Study Questions: A Minibinder for an Orchid EVE Domain-Containing Protein

The target is an EVE domain-containing protein from Orchidaceae, possibly one domain of it: MPRNLKKEPVRSDGKRSYWLLKTEPAEWSWDDQLRSDGGVSRWDGVRNRQAQKNLKSMKCGDHCFFYHSGRERRVIGVVEVVRTWYSTTDDRGDDWEGVVDVRTVAEIGRAVDLRDIRAEAEMMKDFALLRQPRLSVVPVPERVWDRICEMGGGFGGEDNEGEDKKEVLSGK
The binder is an 83-residue minibinder, and this starting design is the first template: QDESYNAEYYNLEQLFGGGDNAGDDDDEWDEDDFKDILWFINFLLKIETNPKARRLLKRIKRRAMRHFKRWKRRQARKQRRQQ

Predicted starting complex, target first:
Amino acid sequence: MPRNLKKEPVRSDGKRSYWLLKTEPAEWSWDDQLRSDGGVSRWDGVRNRQAQKNLKSMKCGDHCFFYHSGRERRVIGVVEVVRTWYSTTDDRGDDWEGVVDVRTVAEIGRAVDLRDIRAEAEMMKDFALLRQPRLSVVPVPERVWDRICEMGGGFGGEDNEGEDKKEVLSGK
Amino acid sequence: QDESYNAEYYNLEQLFGGGDNAGDDDDEWDEDDFKDILWFINFLLKIETNPKARRLLKRIKRRAMRHFKRWKRRQARKQRRQQ
Repeated sequence: MPRNLKKEPVRSDGKRSYWLLKTEPAEWSWDDQLRSDGGVSRWDGVRNRQAQKNLKSMKCGDHCFFYHSGRERRVIGVVEVVRTWYSTTDDRGDDWEGVVDVRTVAEIGRAVDLRDIRAEAEMMKDFALLRQPRLSVVPVPERVWDRICEMGGGFGGEDNEGEDKKEVLSGK
Repeated sequence: QDESYNAEYYNLEQLFGGGDNAGDDDDEWDEDDFKDILWFINFLLKIETNPKARRLLKRIKRRAMRHFKRWKRRQARKQRRQQ
């Protein structure tokens, strides 16, 4: 049998978008995300205008680092967008603020601290986590996504529900 | 102001040197926000070799430090009022 290097085709020309979502763990932690019904939560409370524009540009299937801000300052896991932007007060017609829904994908093999990310700053100098520290919904260039996954040992990948003790390799 | 090296430096300059009052935004900052931005400016100064770009970064750093100093004074005043 020919061993194709084919995977399921990427719908766009490598144009899948990657993001980083900041949350204060006292308000919404990774453990809270894991315990959400079906692993799905509404990503709300985003009030910054640039961050809202970023939310609006997300597409279903986009992957997001789950980042604990505050004292922890580290990437802990990965979620995926399962519902694109919608207004939470659409019936009023005056609210520009909205949310997306995300679903838990997997915990990263080992958390990646901001300190470790900063140690790679030369290759990550265009990464908005470093250049815009107040932005809470952060675009992640694909090469930065890949490097952070590599630093963290990868993430679980396919299904959390079936096997939760599986070691994860980076590599989709 | 017209010596901007690229879009990155322009964006940093707008945070501090855009000239509009940052009063609203400054009240929402915390101390770590200032430290994080200063860290990034210092990183850029470490790798930048173009003299004009370095002068722009030094100007941006001075403005950021001035904002941080002003912000700290405001926080001290707020603490006294809570007494």

Every structure and every effect on binding described here is a reasonable guess computed by a structure prediction model, not a laboratory measurement.

Problem: If you tried L12M/F40E in the binder, what outcome for predicted binding would you anticipate?

Solution: A large decline, so the template stays as it is. In the template, binder L12 on helix 1 makes only slight contact with target R131, while F40 on helix 2 lies against target L130 and R131. With both swaps in place, the model no longer settles on a trustworthy pose. A likely reason is that glutamate gives up the aromatic surface that F40 offers L130, though L12M came along with it.

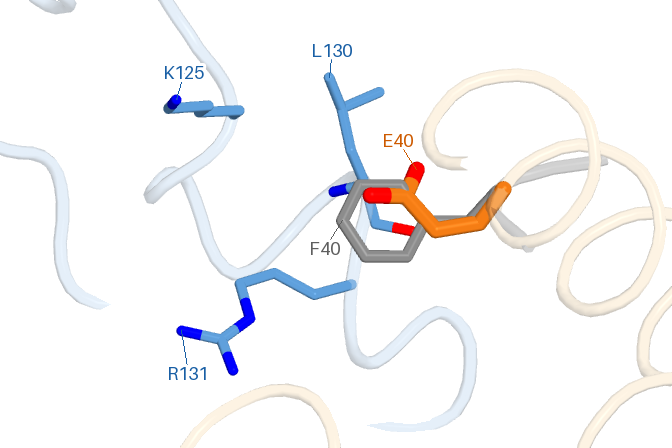
Close-up of F40E laid onto the earlier design's pose, with the old side chain in gray, the new one in orange and target residues K125, L130 and R131 in blue. Only one of the repeated predictions is pictured each time, with dashes for its possible hydrogen bonds; the text goes by what most predictions agree on, which may be fewer bonds.

Problem: If D36E/R63K were the only difference from the template, would predicted binding remain the same?

Solution: No, it would decrease sharply, and the template is kept. Binder D36, on helix 2, forms salt bridges with target R73 and R118 and touches P133. R63, on helix 3, has no lasting contact with the target. The variant has no reliable predicted pose. Glutamate keeps the negative charge but is longer, so side-chain length may matter at position 36. The two swaps were not separated, so this remains a suggestion.

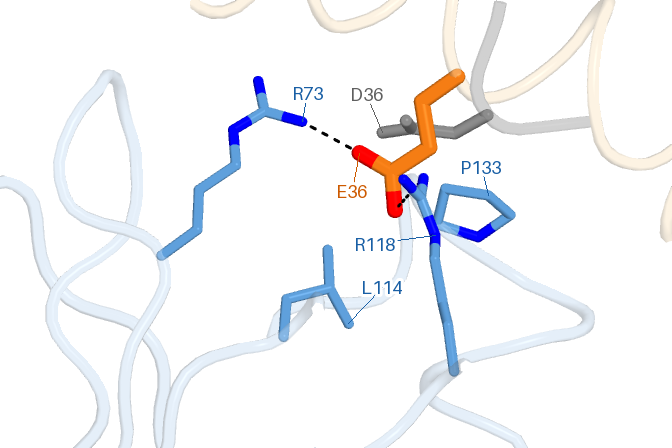
Close-up of D36E with target residues R73, L114, R118 and P133.

Problem: I would appreciate it if you could let me know whether the E8D/L15Q substitution tends to improve or spoil predicted binding to the target.

Solution: It tends to improve it, and both swaps join the template. Both positions are on helix 1. E8 rests against target R131, and the shorter D8 keeps only a light touch there. L15 has no steady target contact, but the side chain of Q15 hydrogen-bonds to the backbone of R131 and lies against Q132. The gain probably owes something to a polar side chain meeting a polar part of the target, although no variant tests L15Q alone.

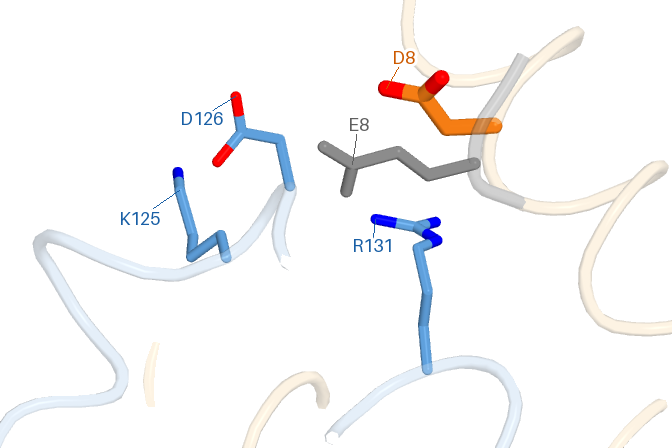
Close-up of E8D with target residues K125, D126 and R131.

Problem: Real talk, is E28D/F43Q bad news for predicted binding?

Solution: Yes, binding suffers badly, and the template does not change. E28, in the binder's loop, forms a salt bridge with target R134. F43, on helix 2, sits against target A121, E122 and K125. After the swaps, no pose can be trusted. Aspartate keeps the charge at 28, whereas glutamine removes the aromatic ring at 43, so the second loss may weigh more. The pair alone cannot prove it.

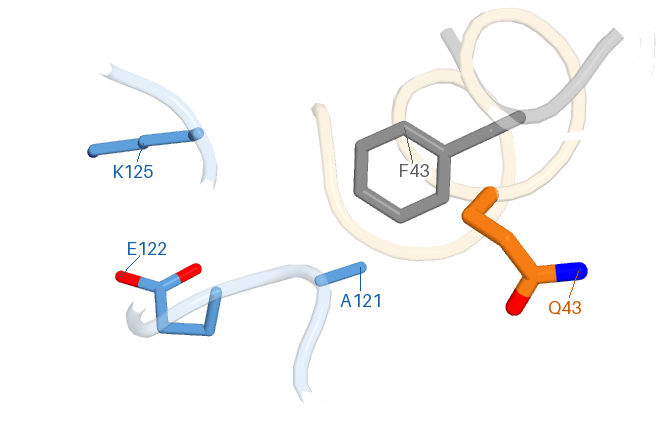
Close-up of F43Q with target residues A121, E122 and K125.

Problem: If you tried D25N/W29Y in the binder, what outcome for predicted binding would you anticipate?

Solution: A decline, so neither swap is kept. Both residues are in the binder's loop, facing target R134. D25 forms a salt bridge with that arginine, and N25 has no steady target contact. Y29 still lies against R134, as W29 does. Losing a negative charge opposite an arginine is a plausible cost, but the smaller aromatic residue at 29 could also contribute.

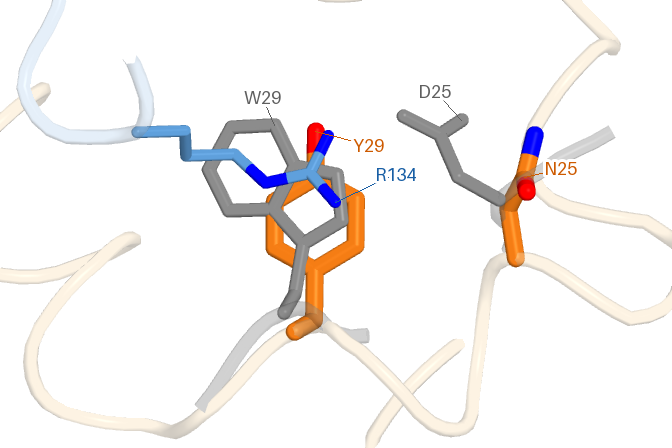
Close-up of W29Y and D25N with target residue R134.

Problem: If E28M/D33N were the only difference from the template, would predicted binding remain the same?

Solution: Yes, it would remain about the same, and the template stands. E28 and D33 each form a salt bridge with target R134, and both bridges disappear. In exchange, M28 settles against target N48, and N33 touches P133 as well as R134. Elsewhere, binder I37 gains contact with R131, while F43 loses K125. The new contacts may offset the lost charge pairs, so these two negative charges do not look indispensable.

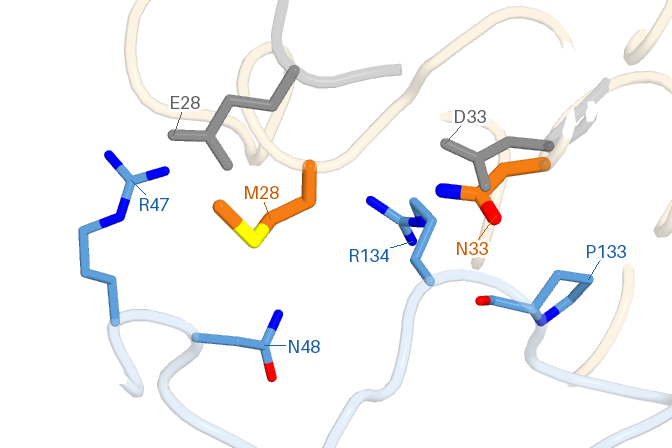
Close-up of D33N and E28M with target residues R47, N48, P133 and R134.

Problem: I would appreciate it if you could let me know whether the D8M/F40M substitution tends to improve or spoil predicted binding to the target.

Solution: It tends to spoil it, and by a wide margin, so the template is unchanged. D8 only grazes target R131, whereas F40 lies against L130 and R131. The variant yields no dependable pose, so its new contacts cannot be read. Methionine is apolar but not aromatic, which hints that greasiness alone is not enough at position 40. D8M also removes a negative charge near R131, and the two effects remain tangled.

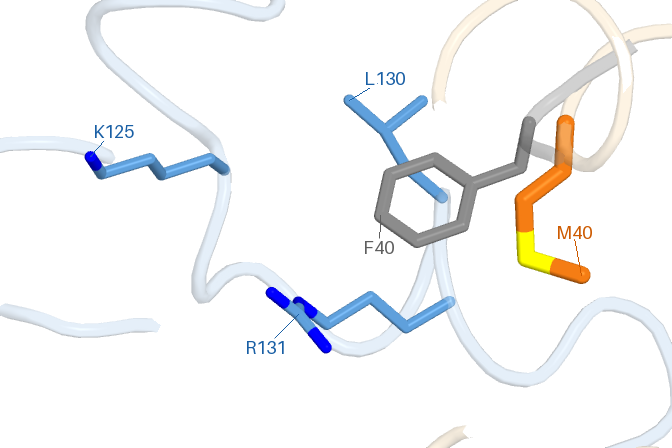
Close-up of F40M with target residues K125, L130 and R131.

Problem: Real talk, is D36T/I47E bad news for predicted binding?

Solution: Yes, binding suffers heavily, and the template is retained. T36 gives up the salt bridges to target R73 and R118, keeping a hydrogen bond to R118 and touching L130. E47, also on helix 2, pairs with target K125 but sits near the like charge of target E122. Binder D30 and D32 move in on R73, and D33 trades R134 for P133. Neutral threonine probably cannot replace aspartate's charge between two arginines, and E47's mixed surroundings may add to the harm.

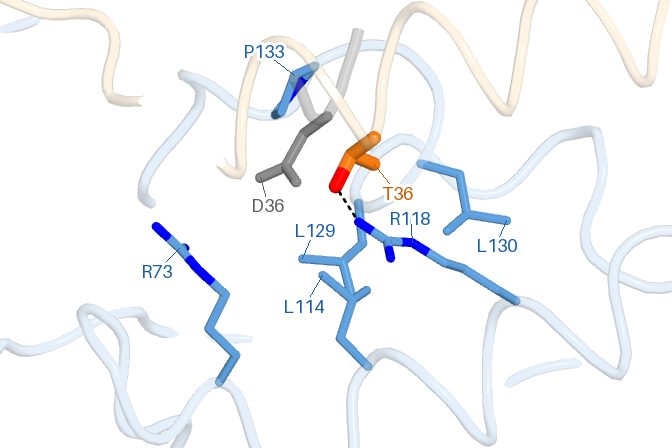
Close-up of D36T with target residues R73, L114, R118, L129, L130 and P133.

Problem: If you tried D25N/F43L in the binder, what outcome for predicted binding would you anticipate?

Solution: A steep decline, leaving the template in place. N25 loses the salt bridge to target R134 and keeps only a faint contact. L43 still touches target A121 but no longer reaches E122 or K125, while binder W39 gains contact with L130. Leucine is apolar like phenylalanine but smaller and not aromatic, which may explain the lost contacts at 43. D25N was also present in an earlier variant that declined, so it may share the blame.

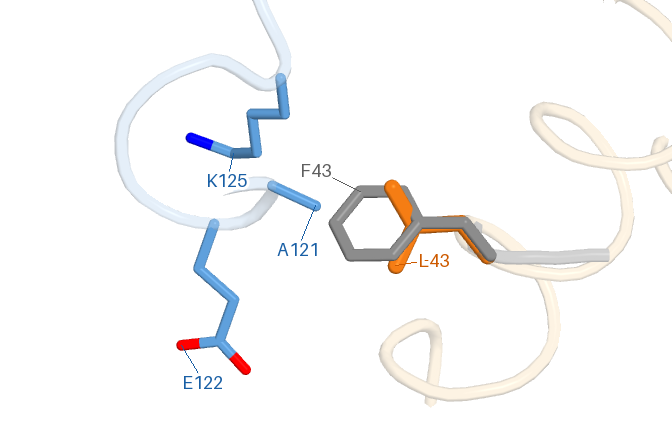
Close-up of F43L, from the variant with D25N, with target residues A121, E122 and K125.

Problem: If W29D/F43L were the only difference from the template, would predicted binding remain the same?

Solution: No, it would decrease greatly, and the template carries on. W29 covers target R134 from the loop, and F43 touches target A121, E122 and K125. The model finds no pose worth trusting for this pair. Aspartate could in principle attract R134 by charge, but it lacks tryptophan's broad aromatic surface, and that may be the larger loss at 29. F43L is again part of the change, so the damage cannot be assigned to either swap.

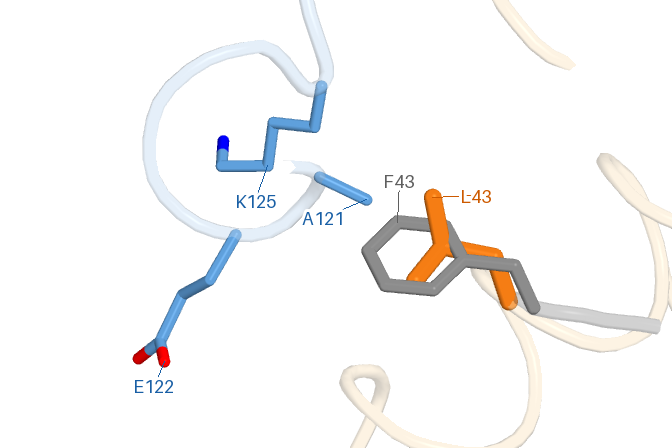
Close-up of F43L, from the variant with W29D, with target residues A121, E122 and K125.

Problem: I would appreciate it if you could let me know whether the N6L/D8Q substitution tends to improve or spoil predicted binding to the target.

Solution: It seems to do neither, and the template is not replaced. Position 6, on helix 1, has no steady target contact before or after. D8 makes a slight contact with target R131, whereas Q8 hydrogen-bonds to it through both its backbone and its side chain. Binder F43 loses K125. The extra hydrogen bonds may simply make up for the missing negative charge.

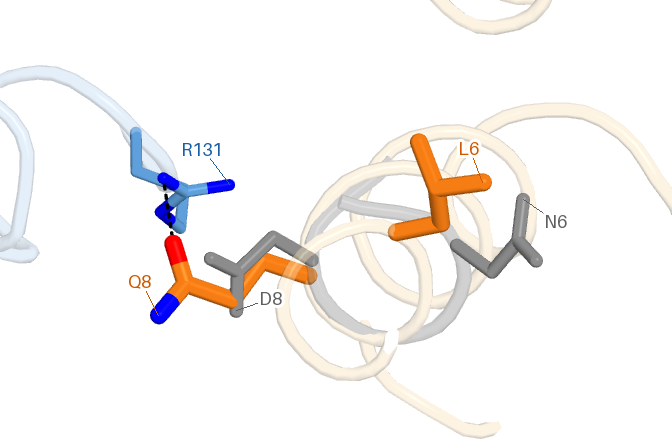
Close-up of D8Q and N6L with target residue R131.

Problem: Real talk, is F40Y/F43Y bad news for predicted binding?

Solution: Yes, binding suffers, so both phenylalanines stay. Y40 keeps contact with target L130 and R131, but Y43 holds on to A121 only, losing E122 and K125. Q15 also loses Q132, and binder D30 comes near the like charge of target E24. Tyrosine is still aromatic, so its added polar hydroxyl is the likely drawback at one or both positions.

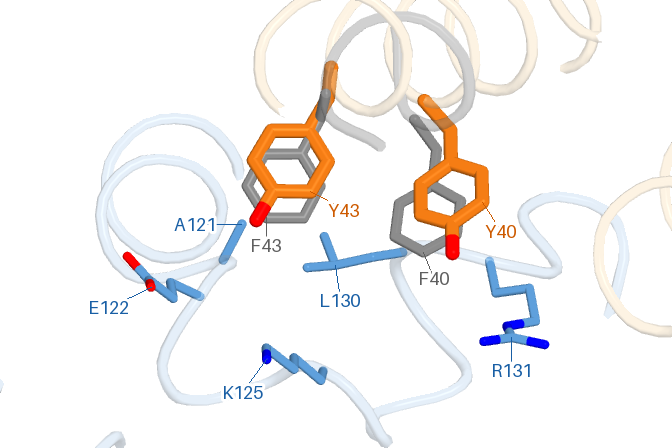
Close-up of F40Y and F43Y with target residues A121, E122, K125, L130 and R131.

Problem: If you tried I37V/W39S in the binder, what outcome for predicted binding would you anticipate?

Solution: A severe decline, and the template remains. Both residues are on helix 2. I37 touches target P133, and W39 covers R118 and A121. No reliable pose survives the swaps. Valine is only a little smaller than isoleucine, but serine is tiny and polar beside tryptophan, so W39S is the likelier culprit, though not an isolated one.

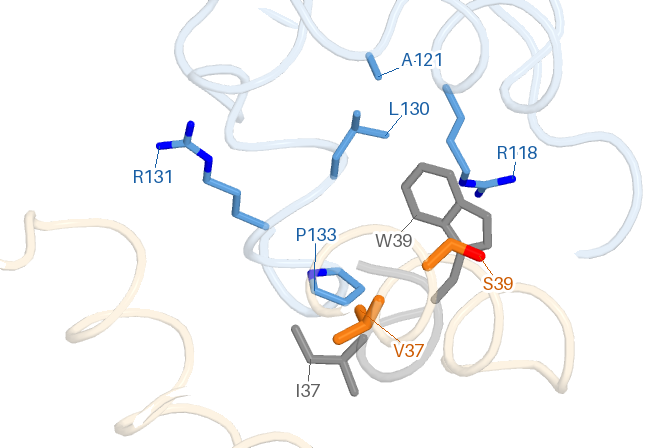
Close-up of I37V and W39S with target residues R118, A121, L130, R131 and P133.

Problem: If D36W/F43W were the only difference from the template, would predicted binding remain the same?

Solution: No, it would decrease by a large amount, and the template is kept. W36 touches target R118 and L130 but has no salt bridge to R73 or R118. W43 retains all three of F43's neighbours. The whole binder shifts: N11 meets Q132, Q15 meets P133, and D24 hydrogen-bonds to the backbone of N48, while Q15's bond to R131's backbone and the E28 and W29 contacts with R134 vanish. Replacing a small charged residue with a large neutral one at 36 probably drives much of this.

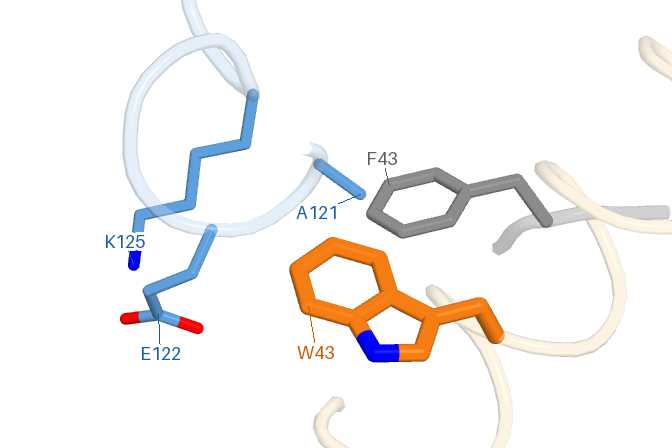
Close-up of F43W with target residues A121, E122 and K125.

Problem: I would appreciate it if you could let me know whether the D36S/F40L substitution tends to improve or spoil predicted binding to the target.

Solution: It tends to spoil it badly, so the template holds. S36 still hydrogen-bonds to target R73 and R118 and touches P133, but the salt bridges are gone. L40 touches R131 and P133 and loses L130. The pose shifts: D8 pairs with R131 and W39 reaches L130, yet Q15 loses both R131 and Q132, and F43 loses K125. Hydrogen bonds from a neutral serine seem a poor substitute for aspartate's charge, with F40L a possible accomplice.

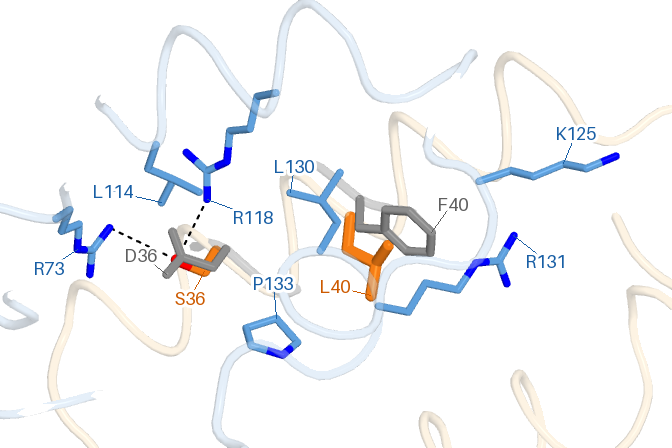
Close-up of D36S and F40L with target residues R73, L114, R118, K125, L130, R131 and P133.

Problem: Real talk, is N11D/Q14A bad news for predicted binding?

Solution: No, good news: binding rises, and both swaps enter the template. On helix 1, N11 has no steady target contact, but D11 forms a salt bridge with target R131. Position 14 stays out of steady contact either way. L12 now rests against R131 too, while F43 loses K125. A negative charge facing an arginine is the natural explanation, although Q14A was never tested separately.

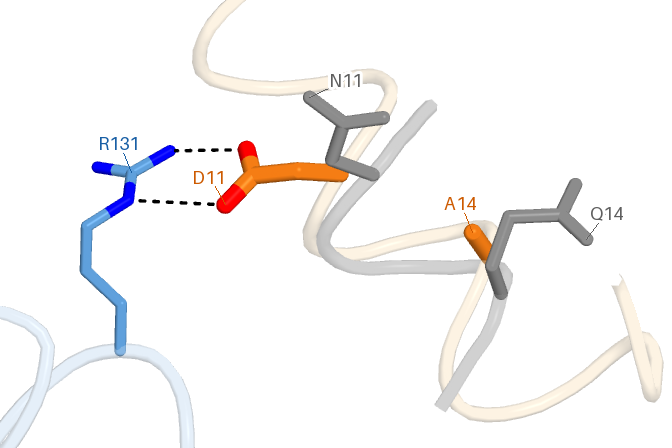
Close-up of N11D and Q14A with target residue R131.

Problem: If you tried D33T/A53L in the binder, what outcome for predicted binding would you anticipate?

Solution: A marked decline, and the template stays put. T33, on helix 2, still touches target R134 and adds P133. Position 53, on helix 3, has no steady target contact before or after. D25 gains a salt bridge with R134, but D11 and L12 both lose R131. Those losses fit the decline, but the contacts do not show why these swaps cause them.

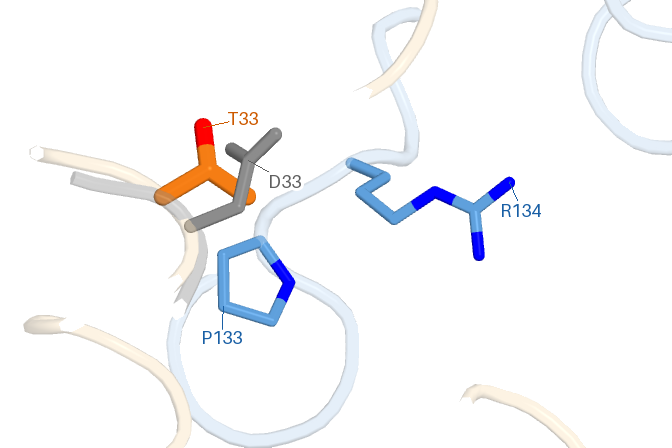
Close-up of D33T with target residues P133 and R134.

The best design overall is therefore the starting design with E8D, N11D, Q14A and L15Q: QDESYNADYYDLEAQFGGGDNAGDDDDEWDEDDFKDILWFINFLLKIETNPKARRLLKRIKRRAMRHFKRWKRRQARKQRRQQ

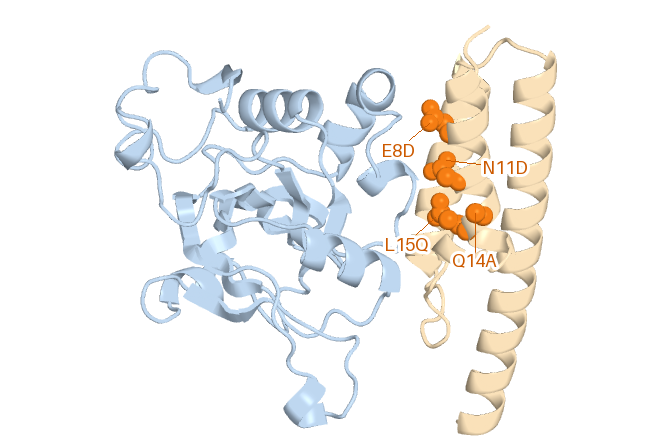
The whole final complex, with the target in pale blue, the binder in pale orange and the side chains that differ from the start as orange spheres.

What does this target want from a binder? The predictions favor negative charge and aromatic surface facing an arginine-rich site. Position 36 calls for aspartate, which pairs with target R73 and R118; glutamate, threonine, serine and tryptophan all came with large losses, though always beside a second swap. Positions 40 and 43 favor phenylalanine against L130, R131, A121 and E122, and every replacement tried there accompanied a decline. Tryptophan looks valuable at 39 and 29, on thinner evidence. On helix 1, D11 and Q15 engage R131, while position 8 accepts aspartate or glutamine. Around R134, keep acidic residues in the loop, but treat 28 and 33 as more flexible, since E28M/D33N changed little even though D33T/A53L did harm. Above all, avoid neutral residues at 36 and polar or non-aromatic ones at 40 and 43.